# Redesigning a minibinder for a Mor transcription activator domain-containing protein

The target is a Mor transcription activator domain-containing protein: MRYETLPFETLQLVLDEENYKKVLKFCAGYAITFPKGKIIPELIMDSYKKMRKVGMSKPSTVAKLAEEFGKSKRWIYQILKENGL

The starting minibinder is: HHHAAGSEEERRAAEEEARREAEFLGVLREVMADLLDKQDPNSPFVRTIRRLIRENANDFEIMLEIFANLILYLAAKAAQ

Folding the sequences together gives this model.
């Protein structure tokens, strides 16, 4: 399983002061490391297979998944390629 | 072999860690709800994230993954 680092500066950009302090209480002293888990890729793979099964083209399916999961199309294509699709 | 206190200390530390995880999970839910309430409810991404939260609400590692994806998404929007 691969992990990503979420900088505190990114949290501070998105969160208001109150919520930033709440989150920081649990992560004080280091960058937050979050799993780039297989849950999100597995959900993408399942949705991809379902859309293809009902006749959506690969490019249309990728575009929709990018939108639904907040990812670039390139990122979605990479996930598909890593899983033999 | 009268260092059993180390074993009890390990148990207490594990219980404290579990309690802090539960507290953090509650904070993650609250913060994500607040963030999502400010977003377009018809956004495909917002609908997806709300579904994932609902389906995985008690799994700390999955909720961390969801939170990270929400933060990164919102940070990318703010940069535009």
């Amino acid at each position: 399983m691969r992990y990503e680092t979420l900088p505190f500066e990114t949290l501070q950009l998105v969160l208001d002061e109150e919520n930033y302090k709440k989150v920081l209480k649990f992560c004080a002293g280091y960058a937050i490391t979050f799993p780039k888990g297989k849950i999100i890729p597995e959900l993408i793979m399942d949705s991809y297979k379902k859309m293809r099964k009902v006749g959506m083209s690969k490019p249309s399916t990728v575009a929709k998944l990018a939108e639904e999961f907040g990812k670039s199309k390139r990122w979605i294509y990479q996930i598909l390629k890593e899983n033999g699709l | 072999h009268h260092h059993a206190a180390g074993s009890e200390e390990e148990r207490r530390a594990a219980e404290e860690e579990a309690r802090r995880e539960a507290e953090f999970l509650g904070v993650l839910r609250e913060v994500m709800a607040d963030l999502l309430d400010k977003q377009d409810p018809n956004s495909p991404f917002v609908r997806t994230i709300r579904r994932l939260i609902r389906e995985n609400a008690n799994d700390f590692e999955i909720m961390l993954e969801i939170f990270a994806n929400l933060i990164l998404y919102l940070a990318a929007k703010a940069a535009q």

All structures and binding outcomes here are computer predictions rather than measurements.

## Trial 1: L72E

The binder's Leu72, in helix 3, rests against the target's Leu6. Replacing it with glutamate is predicted to improve binding, and L72E becomes the running best.

Glu72 gives up Leu6, lies along the target's Lys36 and forms salt bridges with Lys36 and Lys71. Pairing with these loop lysines is probably worth more than the lost hydrophobic contact. In helix 1, the binder's Arg20 and Phe24 also gain contacts, while Val27 and Leu35 lose some.

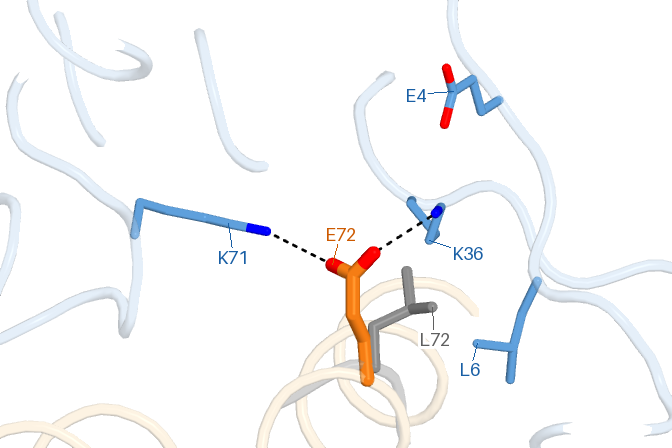
L72E beside the target's Leu6, Lys36 and Lys71, with the old side chain gray, the new one orange and target residues blue. These views use one predicted model apiece and draw its polar contacts as dashes; the description keeps to bonds found in a majority of the models.

## Trial 2: F67K

Phe67, in the binder's helix 3, contacts the target's Leu11, Val23 and Phe34. With lysine here, predicted affinity is far lower, and no reliable binding arrangement emerges. The likely cause is a charge placed among nonpolar side chains that cannot compensate it.

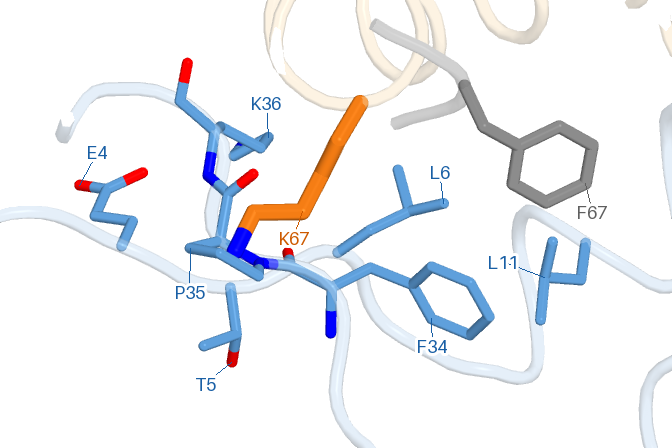
F67K, with the designs superimposed, near the target's Leu6, Leu11 and Phe34.

## Trial 3: E23S

The binder's Glu23 leans on the target's Phe26 from helix 1. The serine variant ranks about level with the running best and is not kept. Ser23 still reaches Phe26, suggesting that this contact needs neither glutamate's length nor its charge.

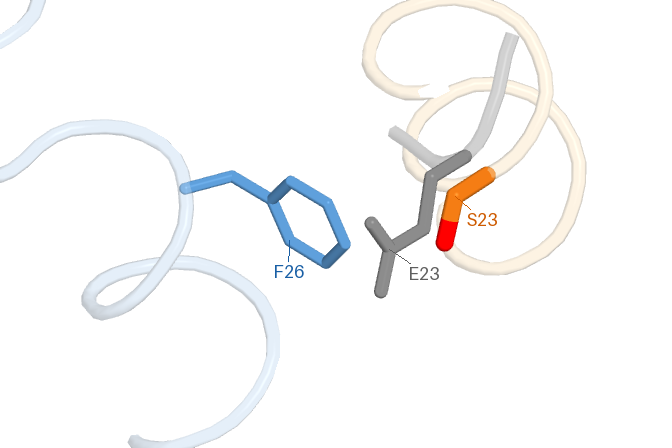
E23S next to the target's Phe26.

## Trial 4: F67V

This replacement puts valine at the binder's position 67, where phenylalanine touches the target's Leu11, Val23 and Phe34. It is expected to enhance affinity, and the running best now carries L72E and F67V.

Val67 retains only Phe34. Nearby, the binder's Phe24 trades the target's Phe34 for Cys27, and its Val31 gains the target's Leu15. A smaller side chain may let the helices settle more comfortably while keeping the patch nonpolar, as lysine did not.

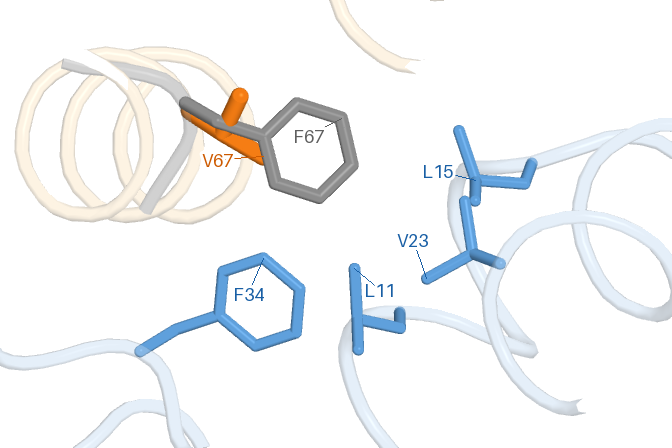
F67V among the target's Leu11, Leu15, Val23 and Phe34.

## Trial 5: E17R

Glu17, in the binder's helix 1, has no lasting contact with the target. Reversing its charge with arginine leaves predicted affinity essentially unchanged, so the running best stands. Arg17 finds no steady partner either, which probably explains the indifference.

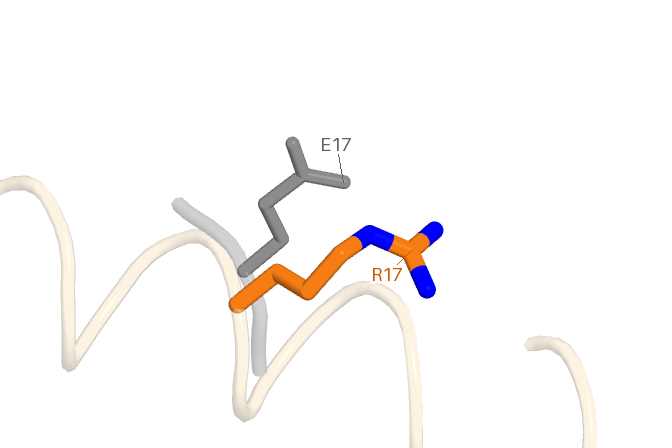
E17R, with no target residue near enough to be drawn.

## Trial 6: T48L

From helix 2, the binder's Thr48 hydrogen-bonds to the backbone of the target's Glu68 and sits against Glu68 and Phe69. Leucine is predicted to impair binding and is set aside.

Leu48 touches only Phe69. It has no hydroxyl to offer the backbone, and its extra nonpolar bulk apparently does not repay that loss.

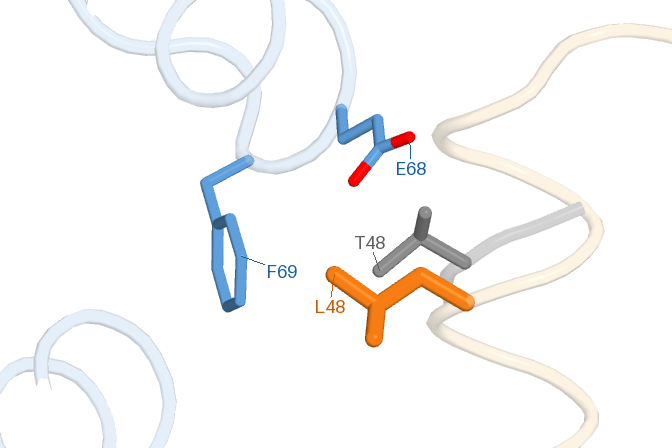
T48L beside the target's Glu68 and Phe69.

## Trial 7: L35Q

The binder's Leu35, in helix 1, touches the target's Leu15 and can also reach Val14. The glutamine variant ranks far below the running best.

Gln35 keeps only Leu15. In the binder's helix 3, Ile71 loses the target's Thr10 and Leu15, and Tyr73 loses the target's Gly70. A polar amide at this hydrophobic patch seems to loosen the fit well beyond its own position.

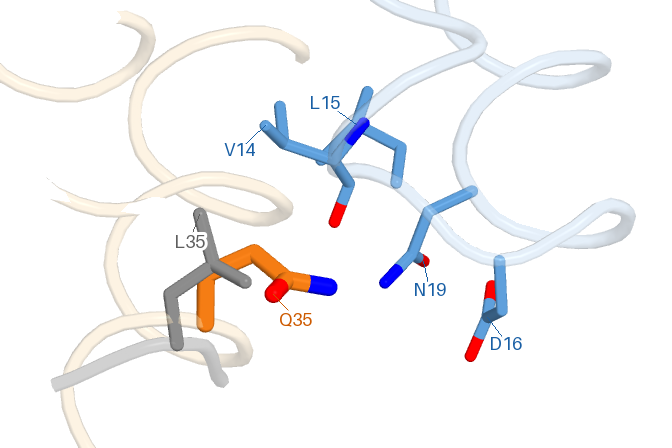
L35Q near the target's Val14, Leu15, Asp16 and Asn19.

## Trial 8: E65A

Glu65, in the binder's helix 3, nestles into the target's segment from Pro35 to Ile40, hydrogen-bonding to the backbone of Gly37, Lys38, Ile39 and Ile40. Trimming it to alanine is expected to reduce affinity sharply.

The variant has no dependable placement on the target. Backbone NH groups gathered in a loop make a good cradle for a carboxylate, and a methyl group cannot accept their hydrogen bonds, so an anchor has probably been removed.

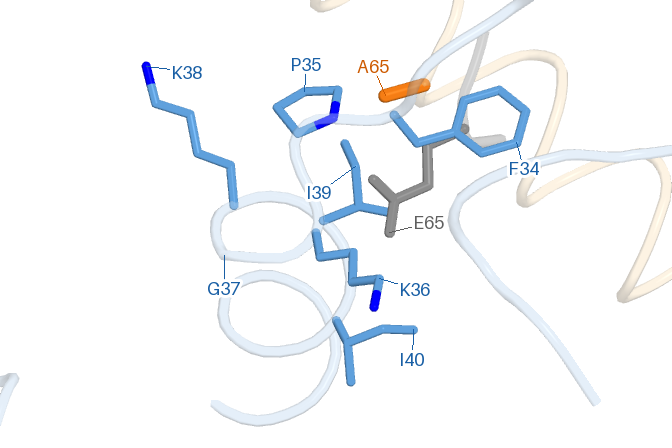
E65A at the target's segment from Phe34 to Ile40.

## Trial 9: E65F

Phenylalanine now takes the place of the binder's Glu65, the residue bonded to the target's backbone from Gly37 to Ile40. Predicted affinity falls far below that of the running best.

The binder docks differently, and Phe65 makes no sustained target contact. Since both a small and a large nonpolar residue fare badly, the loop appears to need glutamate's hydrogen bonding more than mere filling.

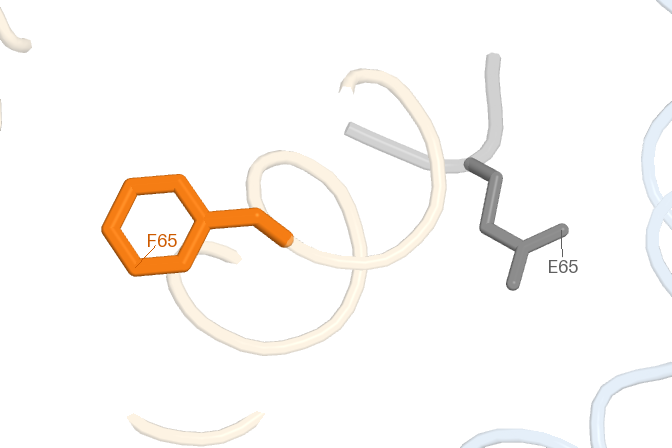
E65F, with the designs superimposed and no target residue close enough to show.

## Trial 10: I71Q

The binder's Ile71, in helix 3, is surrounded by the target's Leu6, Thr10, Leu11, Val14 and Leu15. With glutamine, the design ranks far lower and yields no trustworthy complex. Burying an amide in this largely nonpolar pocket probably costs its hydrogen bonds to water while sacrificing isoleucine's close fit.

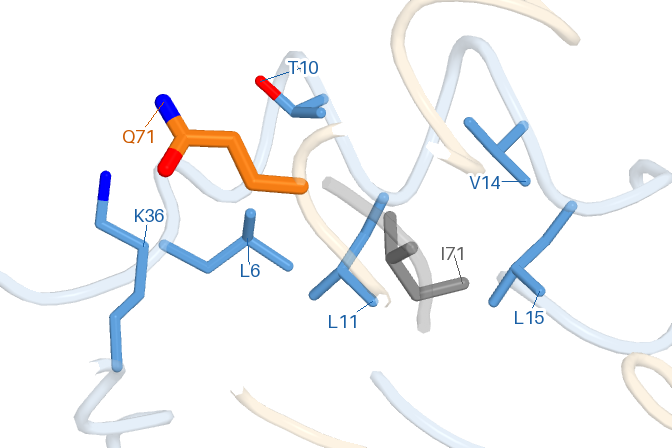
I71Q among the target's Leu6, Thr10, Leu11, Val14 and Leu15.

## Trial 11: A75F

Ala75, farther along the binder's helix 3, only grazes the target's Thr10 and Val14. Phenylalanine makes no appreciable difference to predicted binding and is not carried forward.

The ring does settle against the target's Thr10, Leu13 and Val14, and the binder's Glu61 gains a salt bridge with the target's Lys38. The contacts do not explain why this brings no benefit.

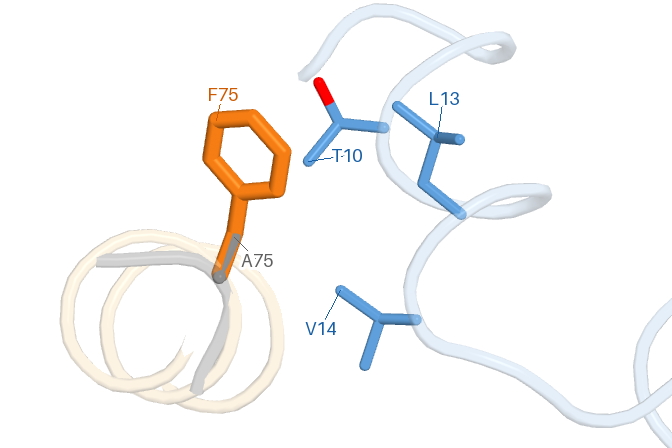
A75F beside the target's Thr10, Leu13 and Val14.

## Trial 12: L74Y

Leu74, in the binder's helix 3, lies against the target's Val14. Tyrosine is predicted to impair binding, so leucine stays.

Tyr74 still touches Val14, and the binder's Leu28 gains the target's Phe34, so lost contacts do not account for the decline. The larger, more polar ring may simply fit less well.

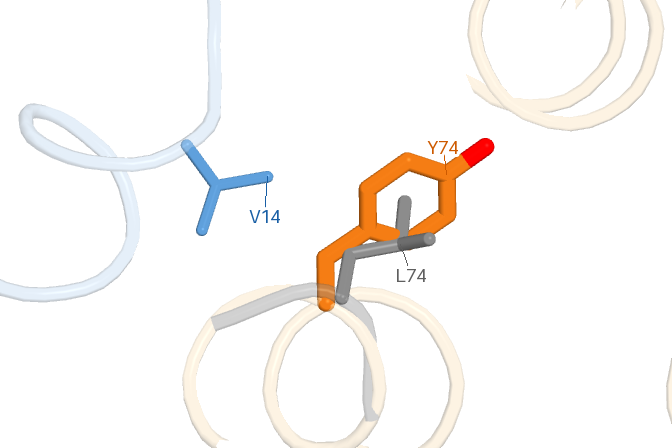
L74Y next to the target's Val14.

## Trial 13: R20H

The binder's Arg20, in helix 1, rests on the target's Tyr30. With histidine, predicted affinity is higher, and R20H joins L72E and F67V in the running best.

His20 keeps Tyr30, adds contact with the target's Phe26 and hydrogen-bonds to that residue's backbone. A compact ring that can both lie against aromatics and form a hydrogen bond plausibly suits this spot better than a long, flexible arginine.

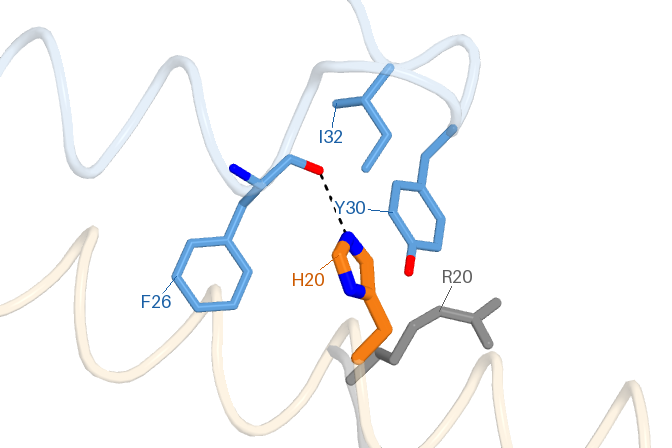
R20H near the target's Phe26, Tyr30 and Ile32.

## Trial 14: L52M

Leu52, in the binder's helix 2, meets the target's Leu43. Methionine is expected to reduce affinity greatly, and the variant finds no convincing position on the target.

The contacts alone do not explain so large an effect from a mild replacement. Leucine's branched shape may matter here as well as its hydrophobicity.

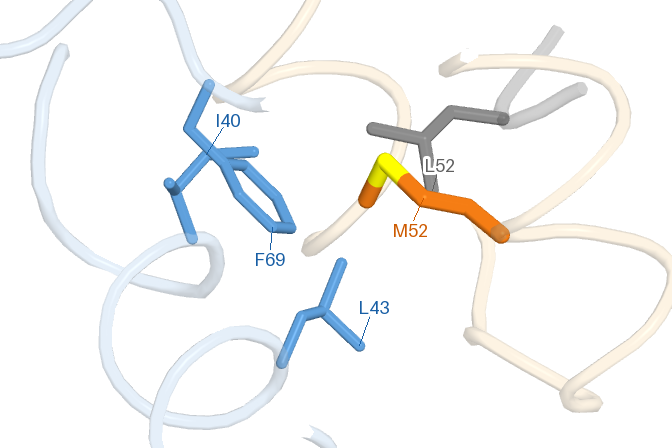
L52M, with the designs superimposed, near the target's Ile40, Leu43 and Phe69.

## Trial 15: E17R

Arginine is tried again at the binder's Glu17, which still has no steady target contact now that His20 is nearby. The variant ranks about the same as the running best and is not adopted. Arg17 again stays clear of the target, consistent with a position outside the interface.

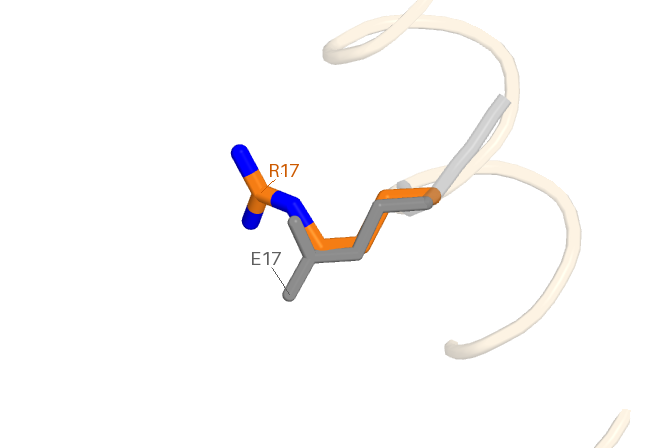
E17R in the His20 design, with no target residue within drawing range.

## Trial 16: L52E

Here glutamate replaces the binder's Leu52, the partner of the target's Leu43. Predicted affinity is much lower.

Glu52 makes no lasting target contact. The binder's Thr48 picks up Leu43 but loses its hydrogen bond to the target's Glu68, and other contacts shift along helices 1 and 2. A charge is a poor match for Leu43, and the methionine result suggests that losing leucine's shape also contributes.

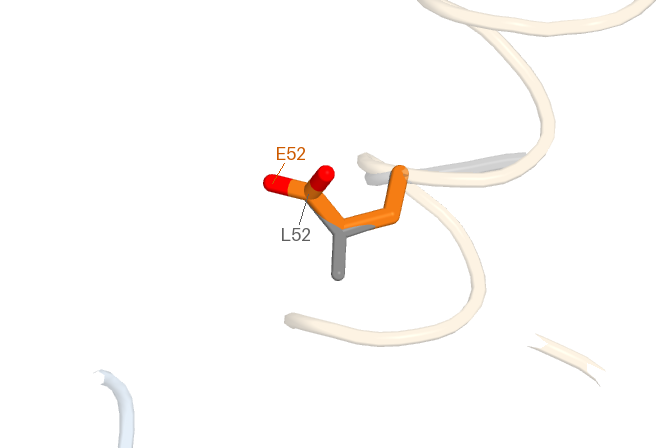
L52E, with the designs superimposed and no target residue near enough to appear.

## Trial 17: T48L

In the current running best, the binder's Thr48 still bonds to the backbone of the target's Glu68 and touches Phe69. Leucine ranks lower, as it did before, and is discarded.

Leu48 again keeps only Phe69, and this time the binder's Glu65 also loses its hydrogen bond to the target's Gly37. The repeat supports a role for threonine's hydroxyl.

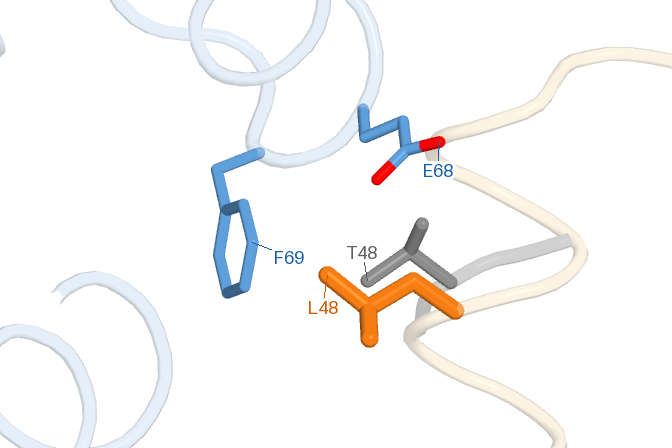
T48L in the His20 design, beside the target's Glu68 and Phe69.

## Trial 18: P44L

Pro44, in the binder's helix 2, sits against the target's Glu67 and Glu68. Leucine is predicted to leave binding about where it was and is not retained.

Leu44 touches the same glutamates, although the binder's Leu52 loses the target's Leu43. Proline's ring does not seem essential here.

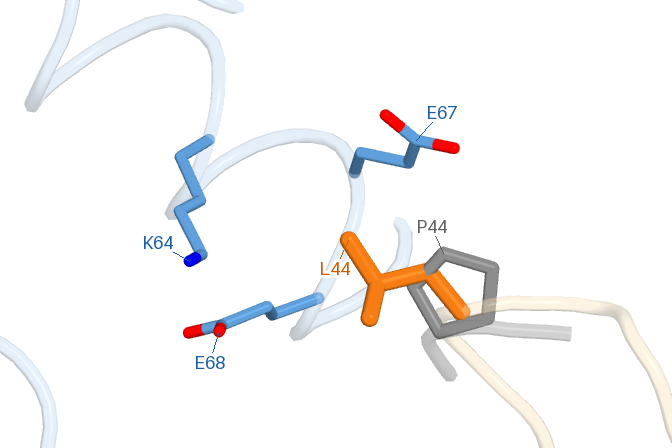
P44L near the target's Lys64, Glu67 and Glu68.

## The overall best design

The overall best carries L72E, F67V and R20H, and ranks far higher than the starting design, with a confidently predicted interface.

Its sequence is: HHHAAGSEEERRAAEEEARHEAEFLGVLREVMADLLDKQDPNSPFVRTIRRLIRENANDFEIMLEIVANLIEYLAAKAAQ

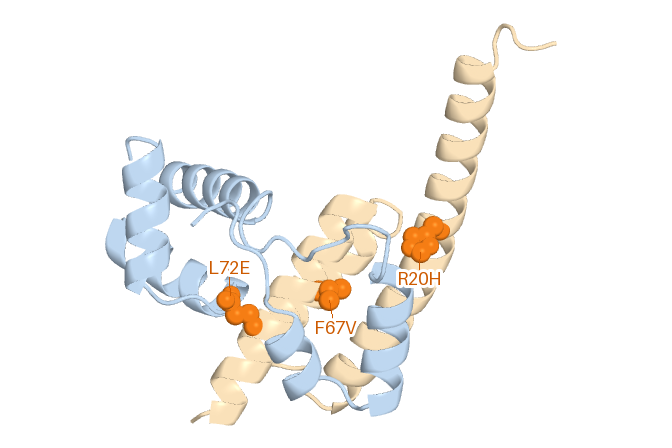
The final complex, with the target pale blue, the binder pale orange and the side chains changed by R20H, F67V and L72E as orange spheres.

## What this target wants from a binder

The predictions favor well-fitted aliphatic side chains on the target's hydrophobic surfaces. These are the binder's Ile71 in the pocket formed by Leu6, Thr10, Leu11, Val14 and Leu15, its Leu35 against Leu15, its Leu52 against Leu43 and its Leu74 against Val14. At binder position 67, facing the target's Phe34, valine is preferred to phenylalanine.

They also favor polar groups with specific partners. The binder's Glu65 appears to anchor it to the target's backbone from Gly37 to Ile40, and its Glu72 pairs with the target's Lys36 and Lys71. The binder's Thr48 and His20 bond to the target's backbone at Glu68 and Phe26 respectively, with His20 also meeting Tyr30.

The predictions argue against charges or amides in the nonpolar contacts at binder positions 35, 52, 67 and 71, and against nonpolar replacements at 48 and 65. Even methionine at 52 and tyrosine at 74 are disfavored. Binder positions 17, 23, 44 and 75 tolerate the replacements tried, with no predicted gain.